# Designing a minibinder for a sigma factor

The starting design is a 65-residue, three-helix minibinder against an RNA polymerase sigma factor from Lentisphaerota.

Target: MQESTTVETFLKERTPEAFSPVIDEHVGMLRNFVYRIVLNEHDTDDIVQEAFITAYNKADSFKGKSKFSTWLCRIACNRSFTMIRDGKKTTVTDGEDCPEMRDASTSNTPDKPMIIKETQSRVMTAVSGLPEHLRAAITLVAIDEKEPDEAAYILGCPKATLYWRIHKARKILEKELGDLI

Starting design: SRRFRLLFALIWWATLLQDLERNGEATEENVEAVRADLERRVRRIEQGKGSPSPAEDRYARAVSQ

This is the structural model for those sequences.
Amino acid sequence: MQESTTVETFLKERTPEAFSPVIDEHVGMLRNFVYRIVLNEHDTDDIVQEAFITAYNKADSFKGKSKFSTWLCRIACNRSFTMIRDGKKTTVTDGEDCPEMRDASTSNTPDKPMIIKETQSRVMTAVSGLPEHLRAAITLVAIDEKEPDEAAYILGCPKATLYWRIHKARKILEKELGDLI
Amino acid sequence: SRRFRLLFALIWWATLLQDLERNGEATEENVEAVRADLERRVRRIEQGKGSPSPAEDRYARAVSQ
Repeated sequence: MQESTTVETFLKERTPEAFSPVIDEHVGMLRNFVYRIVLNEHDTDDIVQEAFITAYNKADSFKGKSKFSTWLCRIACNRSFTMIRDGKKTTVTDGEDCPEMRDASTSNTPDKPMIIKETQSRVMTAVSGLPEHLRAAITLVAIDEKEPDEAAYILGCPKATLYWRIHKARKILEKELGDLI
Repeated sequence: SRRFRLLFALIWWATLLQDLERNGEATEENVEAVRADLERRVRRIEQGKGSPSPAEDRYARAVSQ
């Protein structure tokens, strides 16, 4: 498995100084991944920070059987589900932002960019309404070309469970978006 | 199935645009590149051609029953 020079250097040196460039290299991807699960910028920031701290402290546990980015996503995904589960036990919210991005529609001339944006919003609204395990599965596999074993590893579930989650997500989304497909 | 592959492509497209917007990278060039790629994927699916990758094809087969 080929790693970047930045990751290889950290795995050899194990210092905070060698880890800082690893963070810079991965933070954008990890923020996107976590946001797709938790749908909240503040929770995303917290989970991403915790994931890097965990990765630094548990670097000895990384055996190179996957890419470092894959291992990092596994850590962040696990924390994301824990945070959502714990939040359901108390109260949901602190949302500074509504998860809803309804357009205020200031344009009076429909054109292709406006129709495309409406479609994108509709798809993301439907995806956002999925239970978190289904949402994580369908968005992860739709974006990446990773093999099913790797996707299941990131999600922390058996491959059969991954397929079941994708199946369930598909059924829900086909009902809500069937006219587009 | 055809419907699953189209749904998969839509989710890919919508999610990638969300990422671009959140990162401040939703330039006209980037948005158009993603839209063009979506159009190409949809055309291939409607013509009965396979998915772009072996992994994506496995997901399509596994969940289509």

The binder's helix 1 runs along hydrophobic target residues, including Ile138, Ala142 and Leu173, and ends near the target's Asn32 and Arg36. Helix 2 touches target Ile116, while helix 3 rests against target Pro148, Tyr163 and Ile166. All structures and binding outcomes here come from a model, not from measurement. Mutations refer to the binder, and each variant is compared with the running best, initially the starting design.

## Helix 1 and the hydrophobic face

What does L7A/T15Y do?

Prediction: The variant is much less likely to bind, by the model. Binder Leu7 packs against target Arg170, Leu173 and Ile181, whereas alanine only grazes Ile181. Tyrosine at 15 reaches more of the target than threonine, adding Met124, Val127 and Thr139. Lost packing at 7, crowding at 15, or both could be responsible.

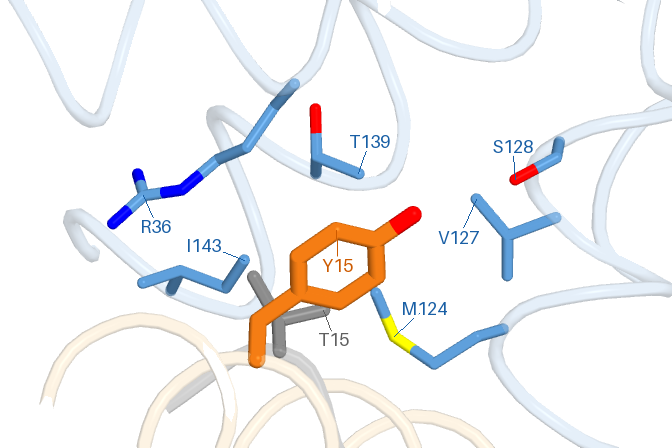
T15Y near target Arg36, Met124, Val127 and Ile143, with the old side chain gray, the new one orange and target residues blue. Here and below, any dashes link polar atoms that lie close in one sampled model; the text follows the consensus of the predictions, so the two can differ.

How does L7W/I11F/S53D/A62L fare?

Prediction: Modelled binding becomes far less likely. The binder's new Trp7 and Phe11 find additional partners, but its Phe8 loses target Ile138 and Val141, suggesting that the larger rings displace a neighbor. Binder Asp53 also gives up serine's contact with target Glu145, possibly through charge repulsion, while Leu62 adds target Pro148.

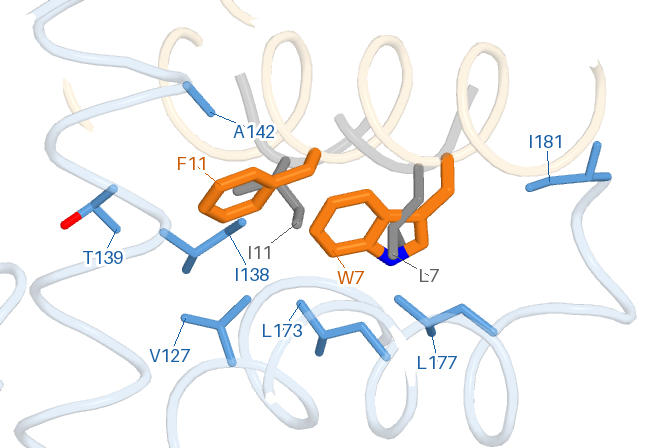
I11F and L7W among target Val127, Ile138, Ala142, Leu173 and Ile181.

What follows from F4H/L10A/D19A/Y59M?

Prediction: This variant is less likely to bind, by the model. Binder His4 gains hydrogen bonds to target Arg170 and Glu174, but Ala10 loses target Leu180 and Ala19 loses the salt bridge to target Arg36. Methionine at 59 keeps only target Val141 and Ile166 from tyrosine's broad patch. The new polar bonds apparently cannot offset these losses.

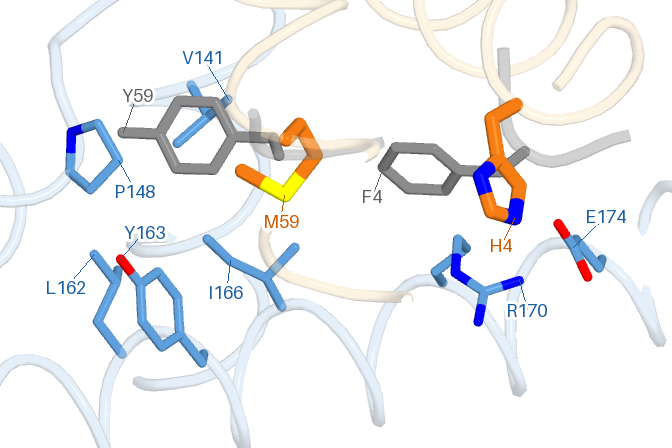
Y59M and F4H with target Val141, Tyr163, Ile166, Arg170 and Glu174.

What is the effect of F8L/W13M/D19E/S53N?

Prediction: The model rates it more likely to bind, and it becomes the running best. Binder Leu8 keeps phenylalanine's partners, target Ile138, Val141 and Ala142, and Met13 retains target Ile116 and Thr119 but not Gln120. Positions 19 and 53 keep their contacts. Binder Arg3 gains a salt bridge to target Glu174, although Ile11 loses some packing. The contacts do not clearly explain the gain.

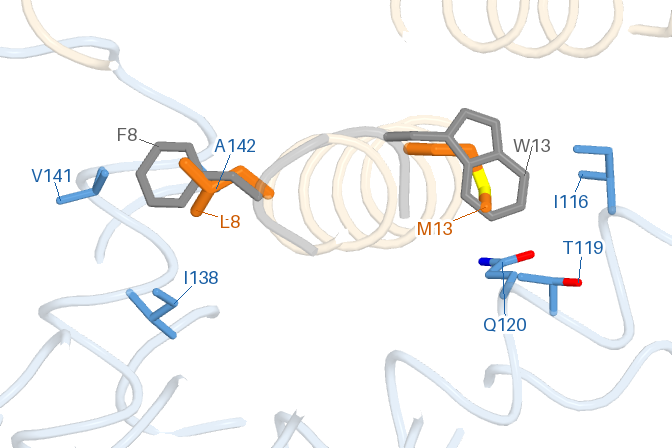
F8L and W13M beside target Ile116, Thr119, Ile138, Val141 and Ala142.

What happens with F4V/L7I/M13L/E21D?

Prediction: The modelled chance of binding falls sharply. Binder Val4 loses target Ile166, Ile7 trades target Arg170 for Glu174, and Leu13 makes no steady contact. Shortening binder Glu21 removes its salt bridge to target Lys117. Each mutation keeps its broad chemical class, so shape and reach probably matter.

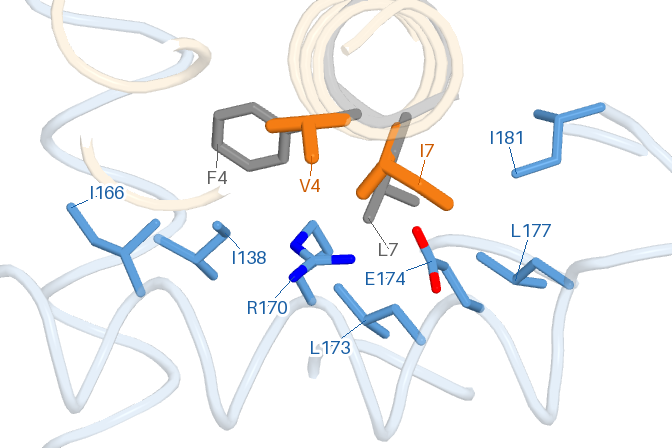
L7I and F4V near target Ile166, Arg170, Leu173, Glu174 and Ile181.

## The edges of the interface

Does E19Q/R35M change the outlook?

Prediction: The variant is about as likely to bind, by the model, so the running best stays. Binder Gln19 still touches target Asn32 but, being neutral, forms no salt bridge with Arg36. Methionine at 35 packs against target Ile116 as arginine does. Neither charge appears essential.

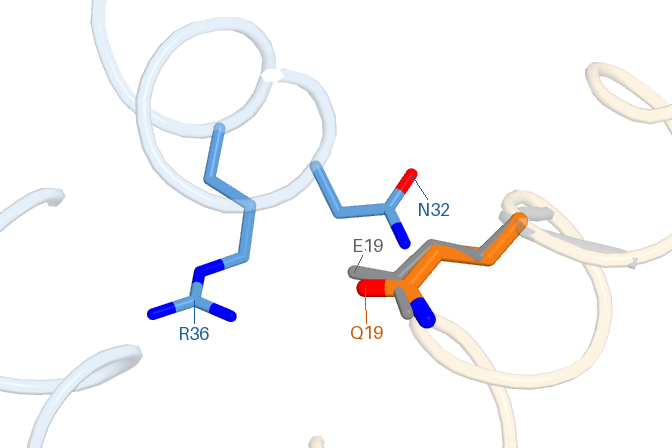
E19Q beside target Asn32 and Arg36.

How does the model judge L10Q/E21R/A55P/V63A?

Prediction: It finds binding less likely. Polar glutamine at 10 only brushes target Leu180, where leucine packs. Binder Arg21 exchanges the salt bridge to target Lys117 for a hydrogen bond to Gln120, Pro55 loses target Glu147, and Ala63 gives up valine's contacts with target Ile166 and Arg170. The cost may be spread across these sites.

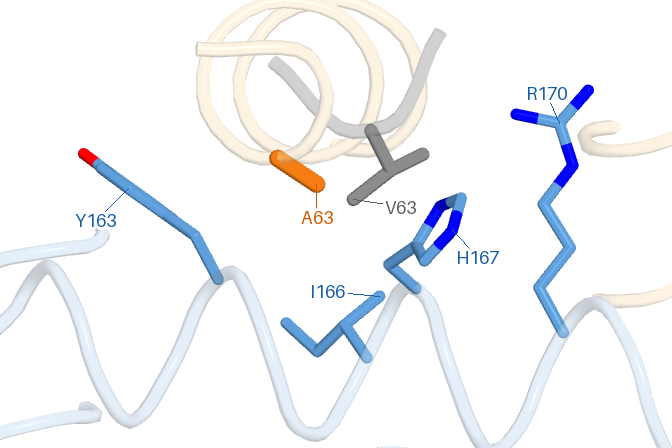
V63A near target Tyr163, Ile166, His167 and Arg170.

What about E21W/V63S?

Prediction: The modelled likelihood of binding hardly moves, and neither mutation is kept. Binder Trp21 replaces the salt bridge with packing against target Thr106 and Gln120. Binder Ser63 loses target Ile166 but hydrogen-bonds to His167 and Arg170, so polar contacts may substitute for valine's packing.

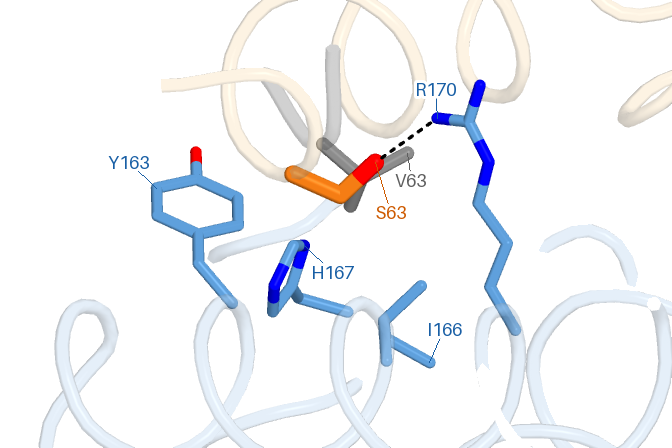
V63S with target Tyr163, Ile166, His167 and Arg170.

Where does E19D/R35L leave the design?

Prediction: It is no more or less likely to bind, by the model, and the running best stands. The shorter acid at 19 still pairs with target Arg36, and leucine at 35 still meets target Ile116. Both positions seem tolerant of these replacements.

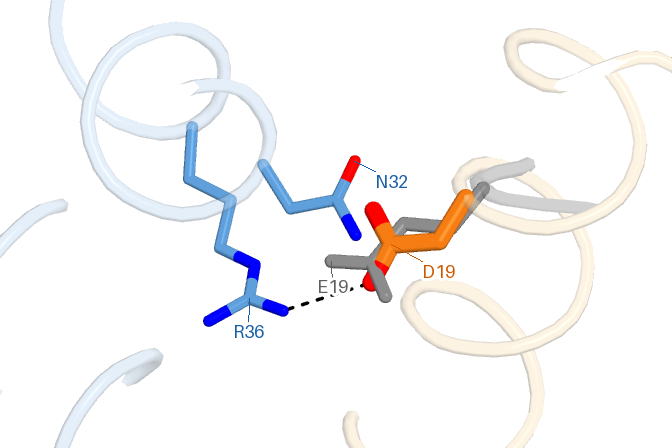
E19D next to target Asn32 and Arg36.

What comes of L6D/L10Y?

Prediction: Binding is less likely, by the model. Binder Asp6 still touches target Ile181, but puts a charge against a hydrocarbon side chain. Binder Tyr10 meets target Thr119 and Ile181 instead of Leu180, and Arg3 loses its salt bridge. All the replacements of Leu10 so far give up packing with target Leu180, hinting that this contact matters.

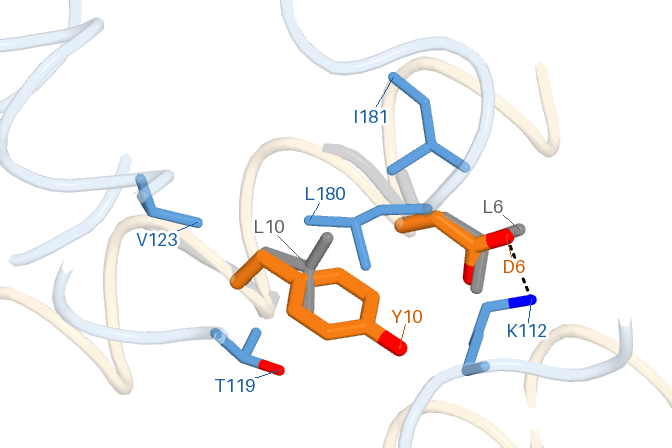
L10Y and L6D near target Thr119, Val123, Leu180 and Ile181.

## Helix 3 and the surrounding contacts

How does L7V/E19Y/R22L/Y59S turn out?

Prediction: The variant is far less likely to bind, and the model cannot place it reliably, so its contacts are unknown. In the running best, binder Arg22 bonds to target Asn32 and Glu41, and Tyr59 both packs widely and hydrogen-bonds to the backbone of target Lys146. Replacing these while shortening Leu7 and removing the charge at 19 plausibly weakens several anchors together.

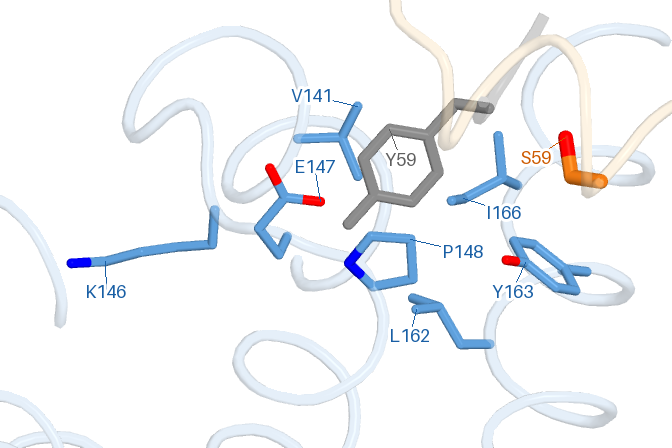
Y59S laid onto the earlier design's pose, with target Val141, Lys146, Pro148, Tyr163 and Ile166.

What does A55H/Y59W bring?

Prediction: By the model, binding is about equally likely, so the running best is retained. Binder Trp59 preserves tyrosine's packing and hydrogen bond and adds target Ala151. Binder His55 extends from target Glu147 to Glu145 and Lys146. Either large aromatic seems to suit position 59, though the extra contacts bring no clear gain.

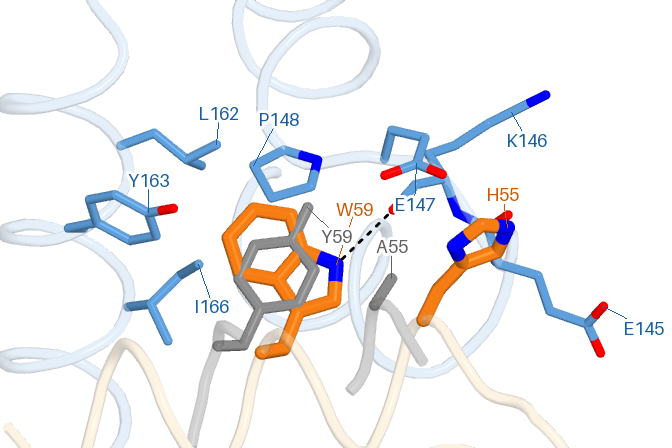
Y59W and A55H among target Glu145, Lys146, Glu147, Pro148 and Tyr163.

Does W12R/A62R shift the balance?

Prediction: The modelled chance of binding is essentially unchanged, and the pair is not carried forward. Where tryptophan only packs against target Ile143, binder Arg12 also hydrogen-bonds to its backbone and forms a salt bridge with target Glu145. Binder Arg62 touches target Tyr163, as alanine does. Losses elsewhere, including binder Arg3's salt bridge, may cancel the gains.

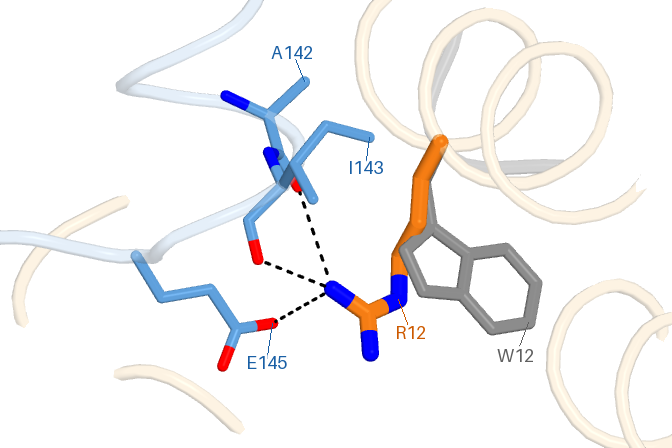
W12R beside target Ala142, Ile143 and Glu145.

What is the result of L17E/A62P?

Prediction: The design becomes less likely to bind, by the model. Glutamate at 17 keeps target Gln120 but loses leucine's hydrophobic contact with Ile116. Binder Pro62 loses target Tyr163, and neighboring Val63 loses target Ile166, perhaps because proline disturbs the helix.

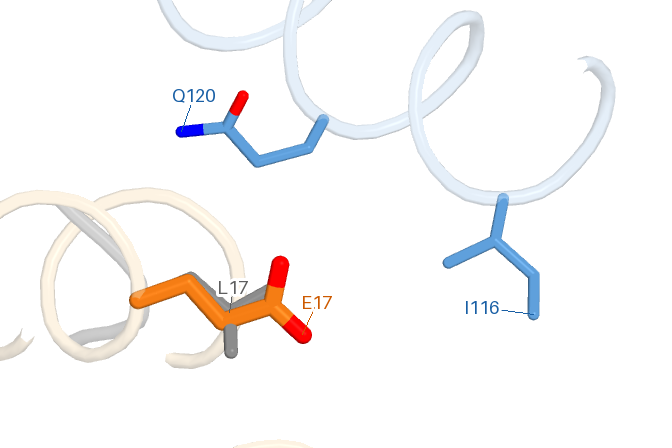
L17E near target Ile116 and Gln120.

## Helix 2 and the middle of helix 1

How does R35L/E39R compare?

Prediction: The model finds it about as likely to bind as the running best, which remains in place. Binder Leu35 again preserves packing with target Ile116. Position 39 has no steady target contact with either charge, which probably explains why the reversal is tolerated.

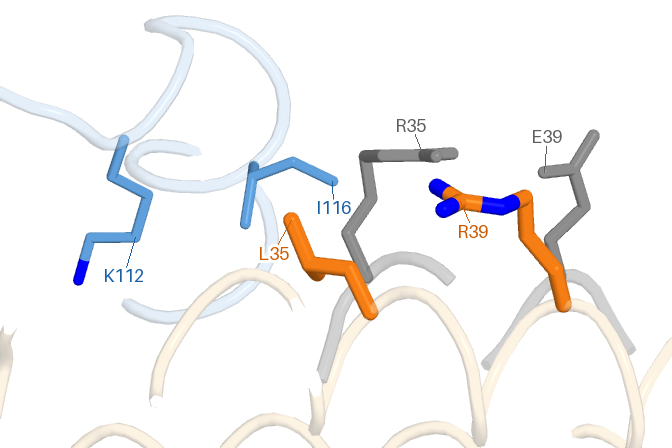
R35L and E39R with target Lys112 and Ile116.

What happens with W12R/T15G?

Prediction: This variant is more likely to bind, by the model, and becomes the running best. Binder Arg12 again bonds to target Glu145 and the backbone of Ile143. Glycine at 15 gives up threonine's packing on target Arg36 and Ile143, while binder Ile11 gains target Val127, Ile138 and Ile143. Removing the side chain may let the helix settle closer. W12R brings no gain alongside A62R, which points to Gly15 or the pairing, but neither mutation is tested alone.

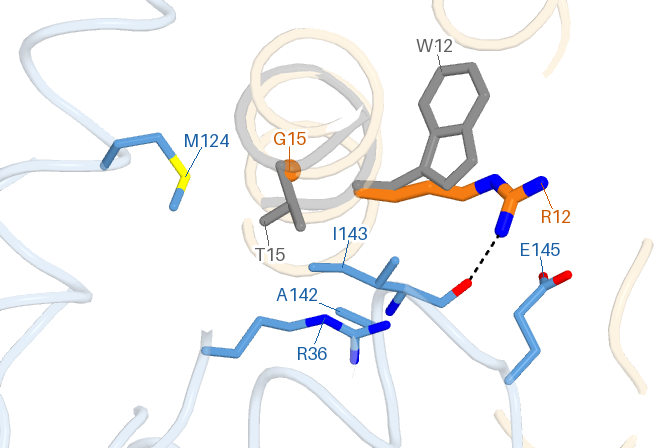
W12R and T15G near target Arg36, Met124, Ala142, Ile143 and Glu145.

## What the target favors

The best design overall carries F8L/W12R/W13M/T15G/D19E/S53N. It has a confidently predicted interface and is more likely to bind than the start, by the model.

Final design: SRRFRLLLALIRMAGLLQELERNGEATEENVEAVRADLERRVRRIEQGKGSPNPAEDRYARAVSQ

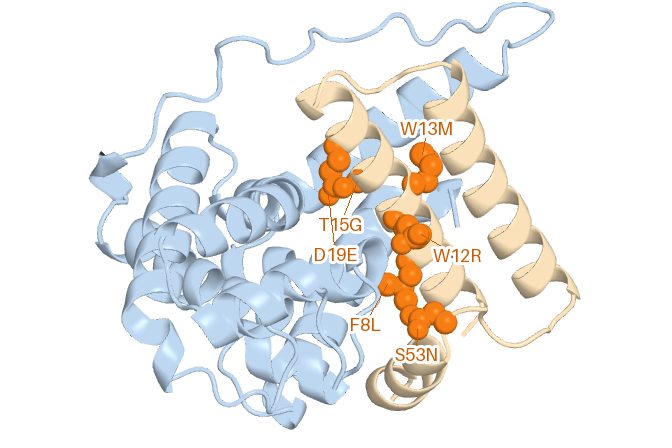
The final complex, with the target pale blue, the binder pale orange and side chains that differ from the start as orange spheres.

The predictions favor a hydrophobic stripe on the binder's helix 1: Phe4, Leu7, Leu8, Leu10 and Ile11, facing target Ile138, Ala142, Ile166, Leu173 and Leu180. Every variant replacing Leu7 or Leu10 fares worse, though always alongside other mutations. On helix 3, they favor tyrosine or tryptophan at 59, covering target Val141, Pro148, Leu162 and Tyr163.

Between these anchors, the favored pairing is glycine at binder position 15 with arginine at 12, which reaches target Glu145. Binder positions 19, 21, 35 and 39 appear more forgiving. The predictions argue against bulky rings at 7, 11 and 15, small side chains at 7 and 59, acids in place of Leu6 or Leu17, and proline in helix 3.